Designing an antibody against a DUF1876 protein

The target is a DUF1876 domain-containing protein from Pseudonocardiaceae, possibly just one domain of it. Its sequence is: MRLHIDDTAGTVLATATLTDENDESLSASGQFRPADTTTSGSRYELAAARALQRLSDALIIAADRSA

The site spans strand residues, a loop joining them and a helical stretch near the end of the chain. The binder is an antibody Fv, numbered sequentially along each chain, and it starts as: VH: QVQLQQPGAELVKPGASVKLSCKASGYTFTDYRMNWVKQRPGQGLEWIGNINPRSGNTNYNERFKSKATLTVDTSSSTAYMQLSSLTSDDSAVYYCARQARLKDALDYWGQGTLVTVSA VL: EIVMTQAAPSVPVTPGESVSISCRSSKSLGEFPETTLFYWFLQRPGQSPQLLIYRVSSRFSGVPDRFSGSGSGTAFTLRISRVEAEDVGVYYCLQNLQRQLTFGAGTKLELK

Folding the sequences together gives this model.
């Protein structure tokens, strides 16, 4: 699994990618924008957490459908 | 290079049955559901059903449950669809399409088999 | 059964124009692209359908970036910027919710 983080003009975009043994991949993204001003957490941590949560949700659907 | 190989055409008589084949190569056949799709001339796409080659479990479109039967032969990496009690309404191109494990998309398609039902 | 409606049966275009193709579902397919099983396909004349967009907005391998997908809930859009002659054909939407797949009726992209 790979996590890529890009920070441009205060917008943090995290992209999480899982690649399986067949070279198939699934990606999900999470974002922190300047308008997210009410949180005390790290901007990078919030973007990454959102990406990982969405990837997890997508993988649960994929696992259910493969059965 | 994933490939799904289908015969180009089948000419069949009304009331008969036909068994269409879809031979897979370039990937692990038992790891991916196989889907079947109908397209009448000049018309859109209709999903018929899919099969899990490992378990044999199927999902069918209700409109096709009495028409189509999906099977596999894992030793030859081949999926089959049998169409029964053929009528002119069954004249169409029939595609097989692989279902991606992670994306759930129909990512690779066969070239289709043209079935012509003619007296 | 979830009905997928493509209201426009055809859309004429001039090469170089941008165009949007719409698809609506009879039931919400979800709010986040990553968990929304919604797809776009192109069928060029005489060819098998080919996957363009998976899970609302992700381009399949080899698909040019002039193709983009968007939407959520019941309304989805495929946008094609700078249309080329090779983009002509019929565009189908597809949903895969509840293990029952349904296609839209298709939207034919034609050159003027």
């Amino acid at each position: 699994m790979r996590l890529h983080i890009d920070d441009t003009a205060g917008t943090v975009l995290a992209t999480a990618t899982l690649t399986d043994e067949n070279d198939e991949s699934l990606s999900a993204s999470g974002q922190f924008r300047p308008a997210d001003t009410t949180t005390s957490g790290s901007r990078y941590e919030l973007a990454a957490a959102r990406a990982l949560q969405r990837l997890s949700d997508a993988l649960i659907i994929a696992a259910d459908r493969s059965a | 290079q994933v490939q799904l190989q289908q015969p180009g055409a089948e000419l069949v008589k009304p009331g008969a049955s036909v068994k269409l084949s879809c031979k897979a190569s370039g990937y692990t056949f038992t790891d991916y559901r196989m889907n079947w799709v109908k397209q009448r001339p000049g018309q859109g796409l209709e999903w018929i059903g899919n099969i899990n080659p490992r378990s044999g479990n199927t999902n069918y479109n209700e409109r096709f449950k009495s028409k189509a039967t999906l099977t596999v032969d894992t030793s030859s990496s081949t999926a089959y669809m049998q169409l029964s009690s053929l009528t002119s309404d069954d004249s169409a191109v029939y595609y097989c399409a692989r279902q991606a494990r992670l994306k759930d998309a129909l990512d690779y398609w066969g070239q289709g088999t043209l079935v012509t039902v003619s007296a | 059964e979830i009905v997928m409606t493509q209201a426009a049966p055809s859309v004429p275009v001039t090469p170089g124009e941008s165009v949007s193709i719409s698809c609506r579902s009879s039931k919400s397919l979800g709010e986040f692209p990553e968990t929304t099983l919604f797809y776009w396909f192109l069928q060029r004349p005489g060819q098998s359908p080919q996957l363009l967009i998976y899970r609302v907005s992700s381009r399949f391998s080899g698909v040019p970036d002039r193709f983009s997908g968007s939407g959520s809930g019941t309304a989805f859009t495929l946008r094609i910027s700078r249309v080329e002659a090779e983009d002509v054909g019929v565009y189908y939407c597809l949903q895969n919710l509840q293990r029952q797949l349904t296609f839209g009726a298709g939207t034919k992209l034609e050159l003027k």

Every structure and binding outcome here is computed, not measured. Each trial mutates the reference, meaning the best design so far, and is compared with it.

Trial 1 is heavy-chain A100Y, in CDR-H3, where alanine just grazes target E24. Does the variant gain or lose affinity?

Prediction: it loses affinity. The variant cannot be placed reliably on the target, so the cause is uncertain, though the ring may be too bulky here.

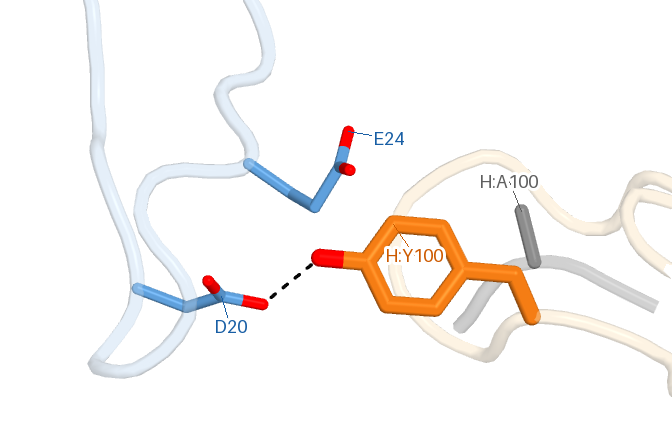
Heavy-chain A100Y near target D20 and E24, with the old side chain gray, the new one orange and target residues blue. Throughout, dashed lines are the polar contacts of just the one model drawn; the text follows the consensus of the predictions, so the two can differ.

Trial 2 is light-chain F32I, in CDR-L1, where phenylalanine rests against target R54. True or false: the variant binds less tightly than the reference?

Prediction: false, it binds more tightly, and becomes the reference. Isoleucine hardly reaches R54, but light-chain E34 gains a salt bridge to it, and light-chain R55 hydrogen-bonds to the backbone of target A58. Removing the ring may let the charges pair.

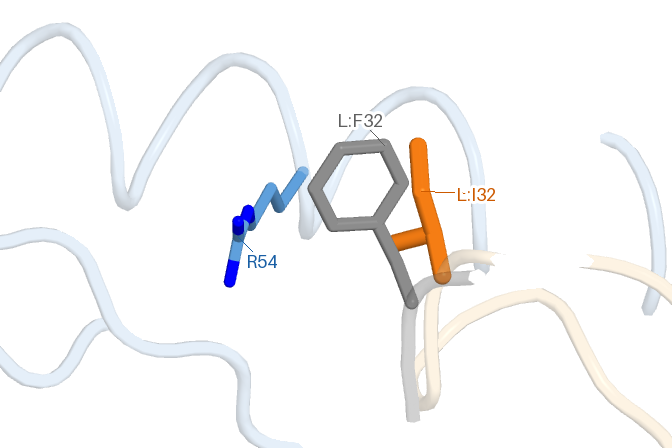
Light-chain F32I beside target R54.

Trial 3 is heavy-chain D31L + light-chain L37R. The CDR-H1 aspartate sits near the like charge of target E21, while the CDR-L1 leucine lies against target I61 and R65. Does the pair hurt or help binding?

Prediction: it hurts badly, and no dependable binding geometry emerges. Arginine may be a poor neighbor for hydrophobic I61 and positive R65, but either mutation could be responsible.

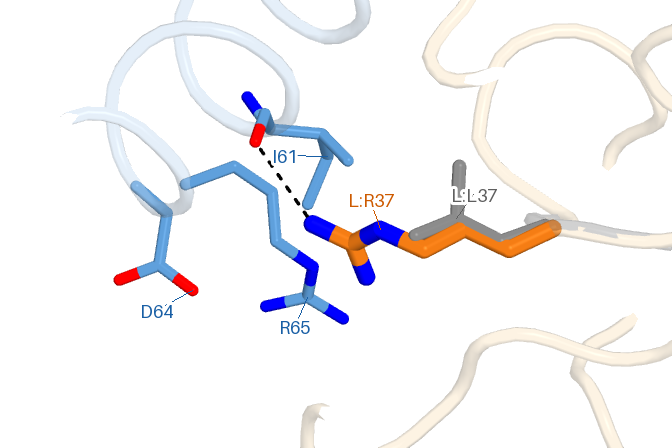
Light-chain L37R with target I61, D64 and R65.

Trial 4 is light-chain T35I, in CDR-L1, where threonine contacts D57 and I61 on the target helix. Might this make a weaker binder?

Prediction: yes, a weaker one. Isoleucine touches the same residues. Elsewhere, heavy-chain D104 gains a salt bridge to target R65, but those from heavy-chain R98 to target E24 and light-chain R99 to target D64 disappear. The larger side chain may shift the fit.

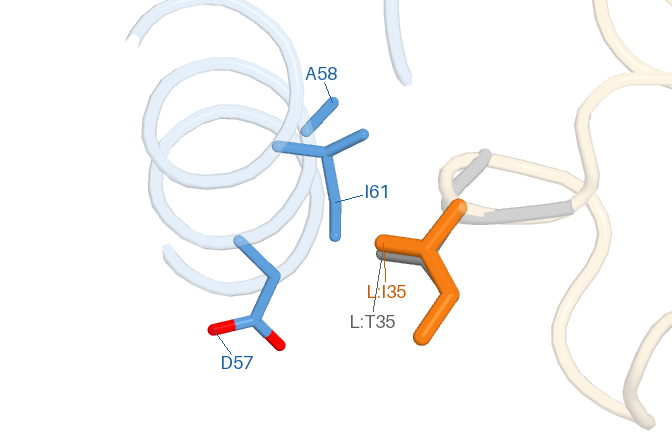
Light-chain T35I with target D57, A58 and I61.

Trial 5 is light-chain T35M, replacing the same threonine against target D57 and I61. With a more flexible side chain, does affinity rise or fall?

Prediction: it falls. Methionine keeps both contacts, yet heavy-chain Y32 again stops resting against target E24, and heavy-chain R98 loses its salt bridge there. Both results suggest that a small, polar residue suits this spot beside an aspartate.

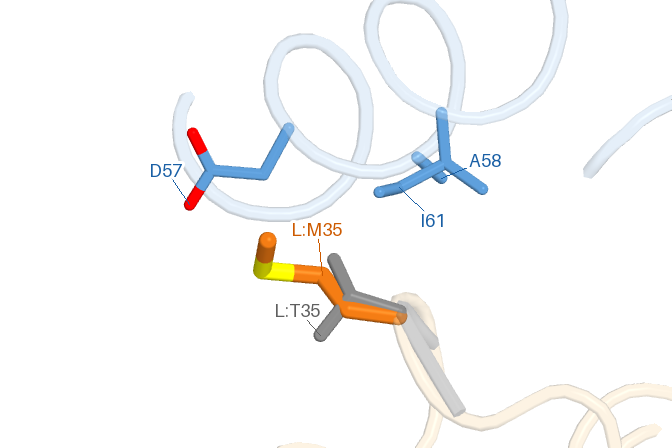
Light-chain T35M with target D57, A58 and I61.

Trial 6 is heavy-chain R33Q + A100L. The CDR-H1 arginine hydrogen-bonds to the backbone of target A67, and the alanine only brushes target E24. Is it true that this variant binds less tightly?

Prediction: no, it binds more tightly, and both mutations join the reference. Q33 bonds to the backbone of target R65, and L100 settles against E24. Heavy-chain Y32 and R98 let go of E24, while the backbones of heavy-chain L102 and K103 bond to it. CDR-H3 may be better seated, though neither mutation can claim the credit alone.

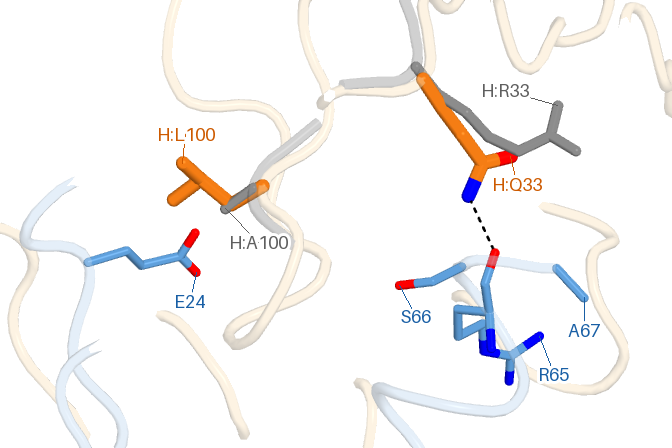
Heavy-chain R33Q + A100L with target E24, R65, S66 and A67.

Trial 7 is light-chain R99D, in CDR-L3. The arginine makes a salt bridge and a hydrogen bond to the backbone of target D64, but lies close to positive target R65. Does reversing the charge help or hurt?

Prediction: it hurts. Aspartate pairs with R65 but gives up D64, and heavy-chain Q33 and N52 lose their hydrogen bonds to the target backbone. The new pairing apparently cannot repay those losses.

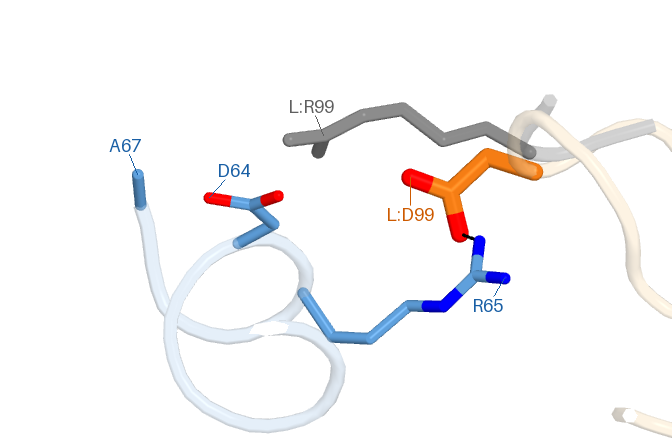
Light-chain R99D with target D64, R65 and A67.

Trial 8 is heavy-chain L100G, removing the side chain that lies against target E24. Would you expect a weaker binder?

Prediction: yes, much weaker. Glycine scarcely meets E24. Heavy-chain Y32 and R98 return to that residue, but heavy-chain R101 loses its salt bridge to target E21, and heavy-chain D31 its hydrogen bond to target N22. Leucine probably both fills space and steadies the loop.

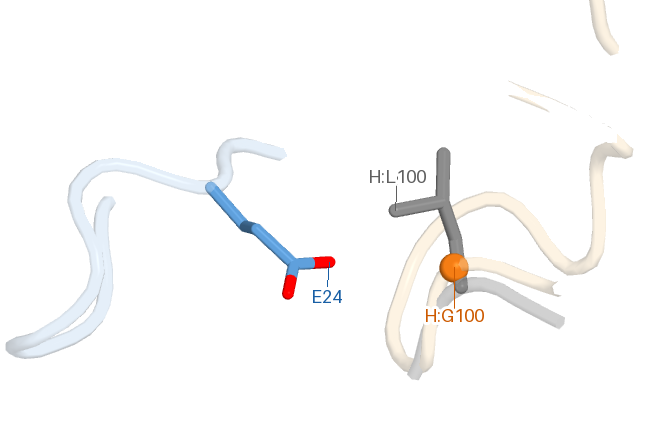
Heavy-chain L100G beside target E24.

Trial 9 is heavy-chain Y32T, in CDR-H1, where tyrosine leans on target N22 and hydrogen-bonds to it. Is affinity gained or lost?

Prediction: neither, it is about unchanged, and the reference keeps tyrosine. Threonine makes no lasting target contact, which suggests that the tyrosine's hold on N22 contributes little.

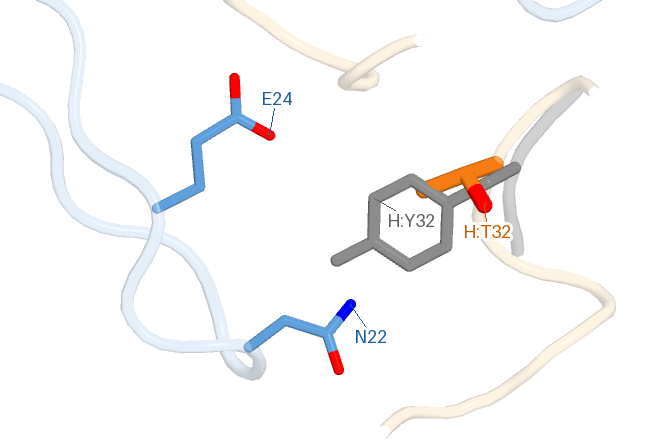
Heavy-chain Y32T with target N22 and E24.

Trial 10 is heavy-chain K103N + light-chain E34L. The CDR-H3 lysine makes backbone hydrogen bonds with target E24 and S25. The glutamate touches target A28, bonds to the backbone of S29 and pairs with R54. True or false: binding weakens?

Prediction: true, and by a lot. The variant's position on the target becomes uncertain. Leucine cannot reproduce the glutamate's polar bonds, a plausible cause, but the asparagine may share the blame.

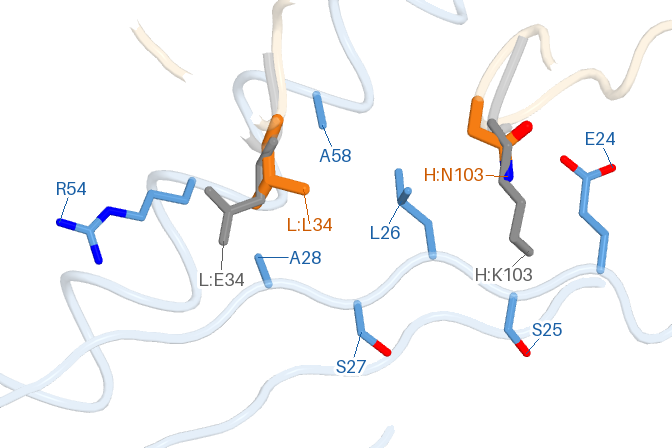
Heavy-chain K103N + light-chain E34L with target E24 through A28, R54 and A58.

Trial 11 is heavy-chain L102P. This CDR-H3 leucine nestles against target D20, E24, S25 and L26, and its backbone hydrogen-bonds to E24. Does proline hurt or help?

Prediction: it hurts greatly. Proline retains only S25 and L26, and neighboring heavy-chain R101 loses its salt bridge to target E21. With no backbone NH and a constrained ring, proline probably disrupts the loop's fit along the strand.

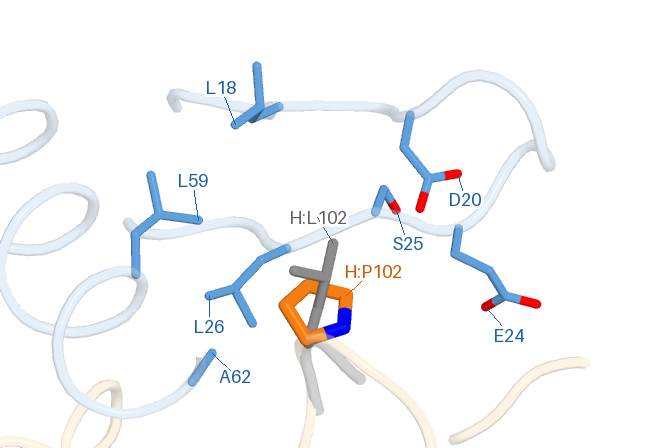
Heavy-chain L102P with target L18, D20, E24, S25, L26, L59 and A62.

Trial 12 is heavy-chain R101N, in CDR-H3. Arginine forms salt bridges with target D20 and E21, and its backbone bonds to E24. Could this leave the binder weaker?

Prediction: yes, far weaker. No trustworthy arrangement of the complex is found. Short, neutral asparagine cannot make those salt bridges, so this acidic patch likely needs a long, positive partner.

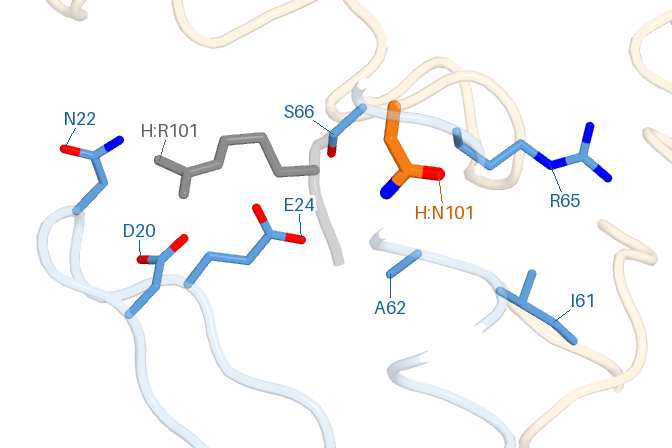
Heavy-chain R101N, laid onto the earlier design's pose, with target D20, N22, E24, I61, A62, R65 and S66.

Trial 13 is heavy-chain D104N, in CDR-H3, where aspartate rests against target R65. Does the variant gain or lose affinity?

Prediction: it gains, and becomes the reference. Asparagine still touches R65, and now contacts target A62 and hydrogen-bonds to its backbone. Heavy-chain Q33 and R101 add contacts with target S66. The amide can donate a hydrogen bond to a backbone carbonyl, as a carboxylate cannot, which may explain the gain.

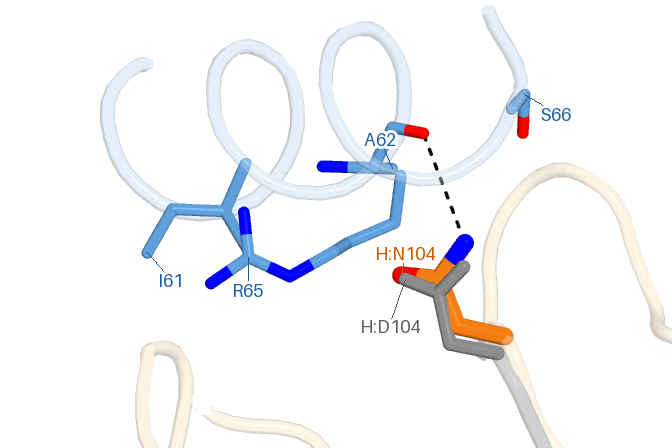
Heavy-chain D104N with target I61, A62, R65 and S66.

Trial 14 is heavy-chain Y32H, again replacing the tyrosine that touches and bonds to target N22. True or false: this variant binds less tightly?

Prediction: false, binding is roughly equal, and tyrosine stays. Histidine makes only glancing contact with N22. As with threonine, that contact seems dispensable.

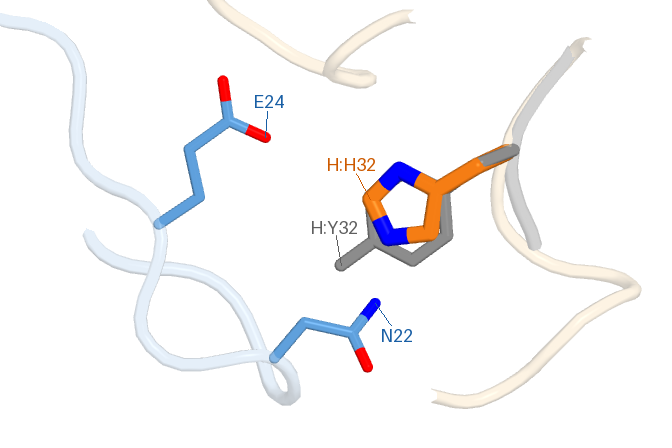
Heavy-chain Y32H with target N22 and E24.

Trial 15 is heavy-chain L100S + light-chain T35M. The leucine lies against target E24, and the threonine against target D57 and I61. Do they hurt or help together?

Prediction: they hurt. Serine nearly loses touch with E24, while methionine keeps the helix contacts. Shrinking the leucine and introducing this methionine each weakened predicted binding earlier, so both may contribute.

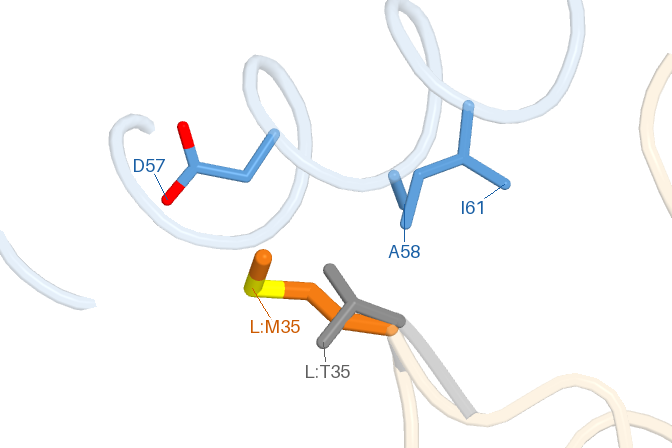
Light-chain T35M alongside target D57, A58 and I61.

Trial 16 is heavy-chain K103R, at the lysine that makes backbone hydrogen bonds with target E24 and S25. Might arginine make a weaker binder?

Prediction: not weaker, just about equivalent, so lysine stays. Arginine preserves those bonds, rests against E24 and adds a hydrogen bond to S25. Why the extra contacts bring no benefit is unclear.

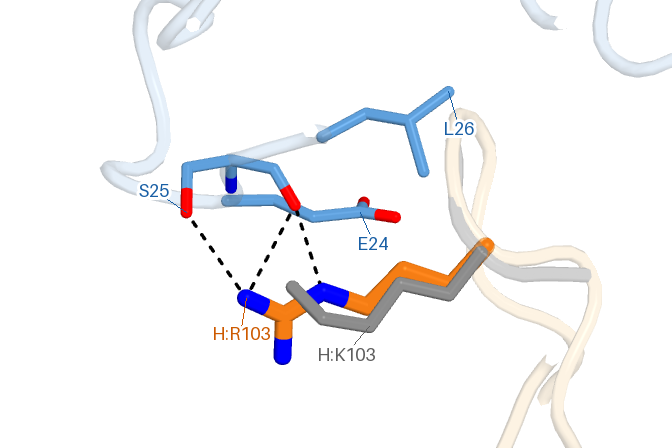
Heavy-chain K103R with target E24, S25 and L26.

The best design overall comes from trial 13 and carries heavy-chain R33Q + A100L + D104N and light-chain F32I. It is predicted to bind far better than the start, with moderate confidence in its modelled interface. Its sequence is: VH: QVQLQQPGAELVKPGASVKLSCKASGYTFTDYQMNWVKQRPGQGLEWIGNINPRSGNTNYNERFKSKATLTVDTSSSTAYMQLSSLTSDDSAVYYCARQLRLKNALDYWGQGTLVTVSA VL: EIVMTQAAPSVPVTPGESVSISCRSSKSLGEIPETTLFYWFLQRPGQSPQLLIYRVSSRFSGVPDRFSGSGSGTAFTLRISRVEAEDVGVYYCLQNLQRQLTFGAGTKLELK

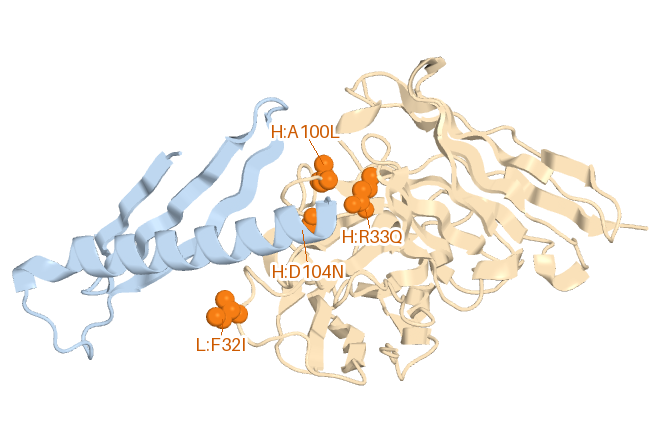
The whole final complex, with the target pale blue, the binder pale orange and side chains that differ from the start as orange spheres.

The predictions favor an interface centered on CDR-H3. Heavy-chain position 101 wants a long, positive side chain for target D20 and E21. Position 100 suits a medium-sized hydrophobic residue against E24, and position 102 a leucine along the strand, with its backbone free to hydrogen-bond. Position 103 accepts lysine or arginine, and position 104 prefers a neutral amide facing target A62. Heavy-chain Q33 bonds to the target backbone at R65 and S66, though it was never tested alone, while heavy-chain position 32 tolerates change.

On the light chain, the predictions favor isoleucine over phenylalanine at 32, small, polar threonine at 35 and arginine at 99 for target D64. They also support keeping E34 for target R54 and L37 for target I61, although these were changed only in paired mutations. They argue against glycine or tyrosine at heavy-chain 100, losing the charge at heavy-chain 101, proline at heavy-chain 102, larger hydrophobic residues at light-chain 35 and charge reversal at light-chain 99.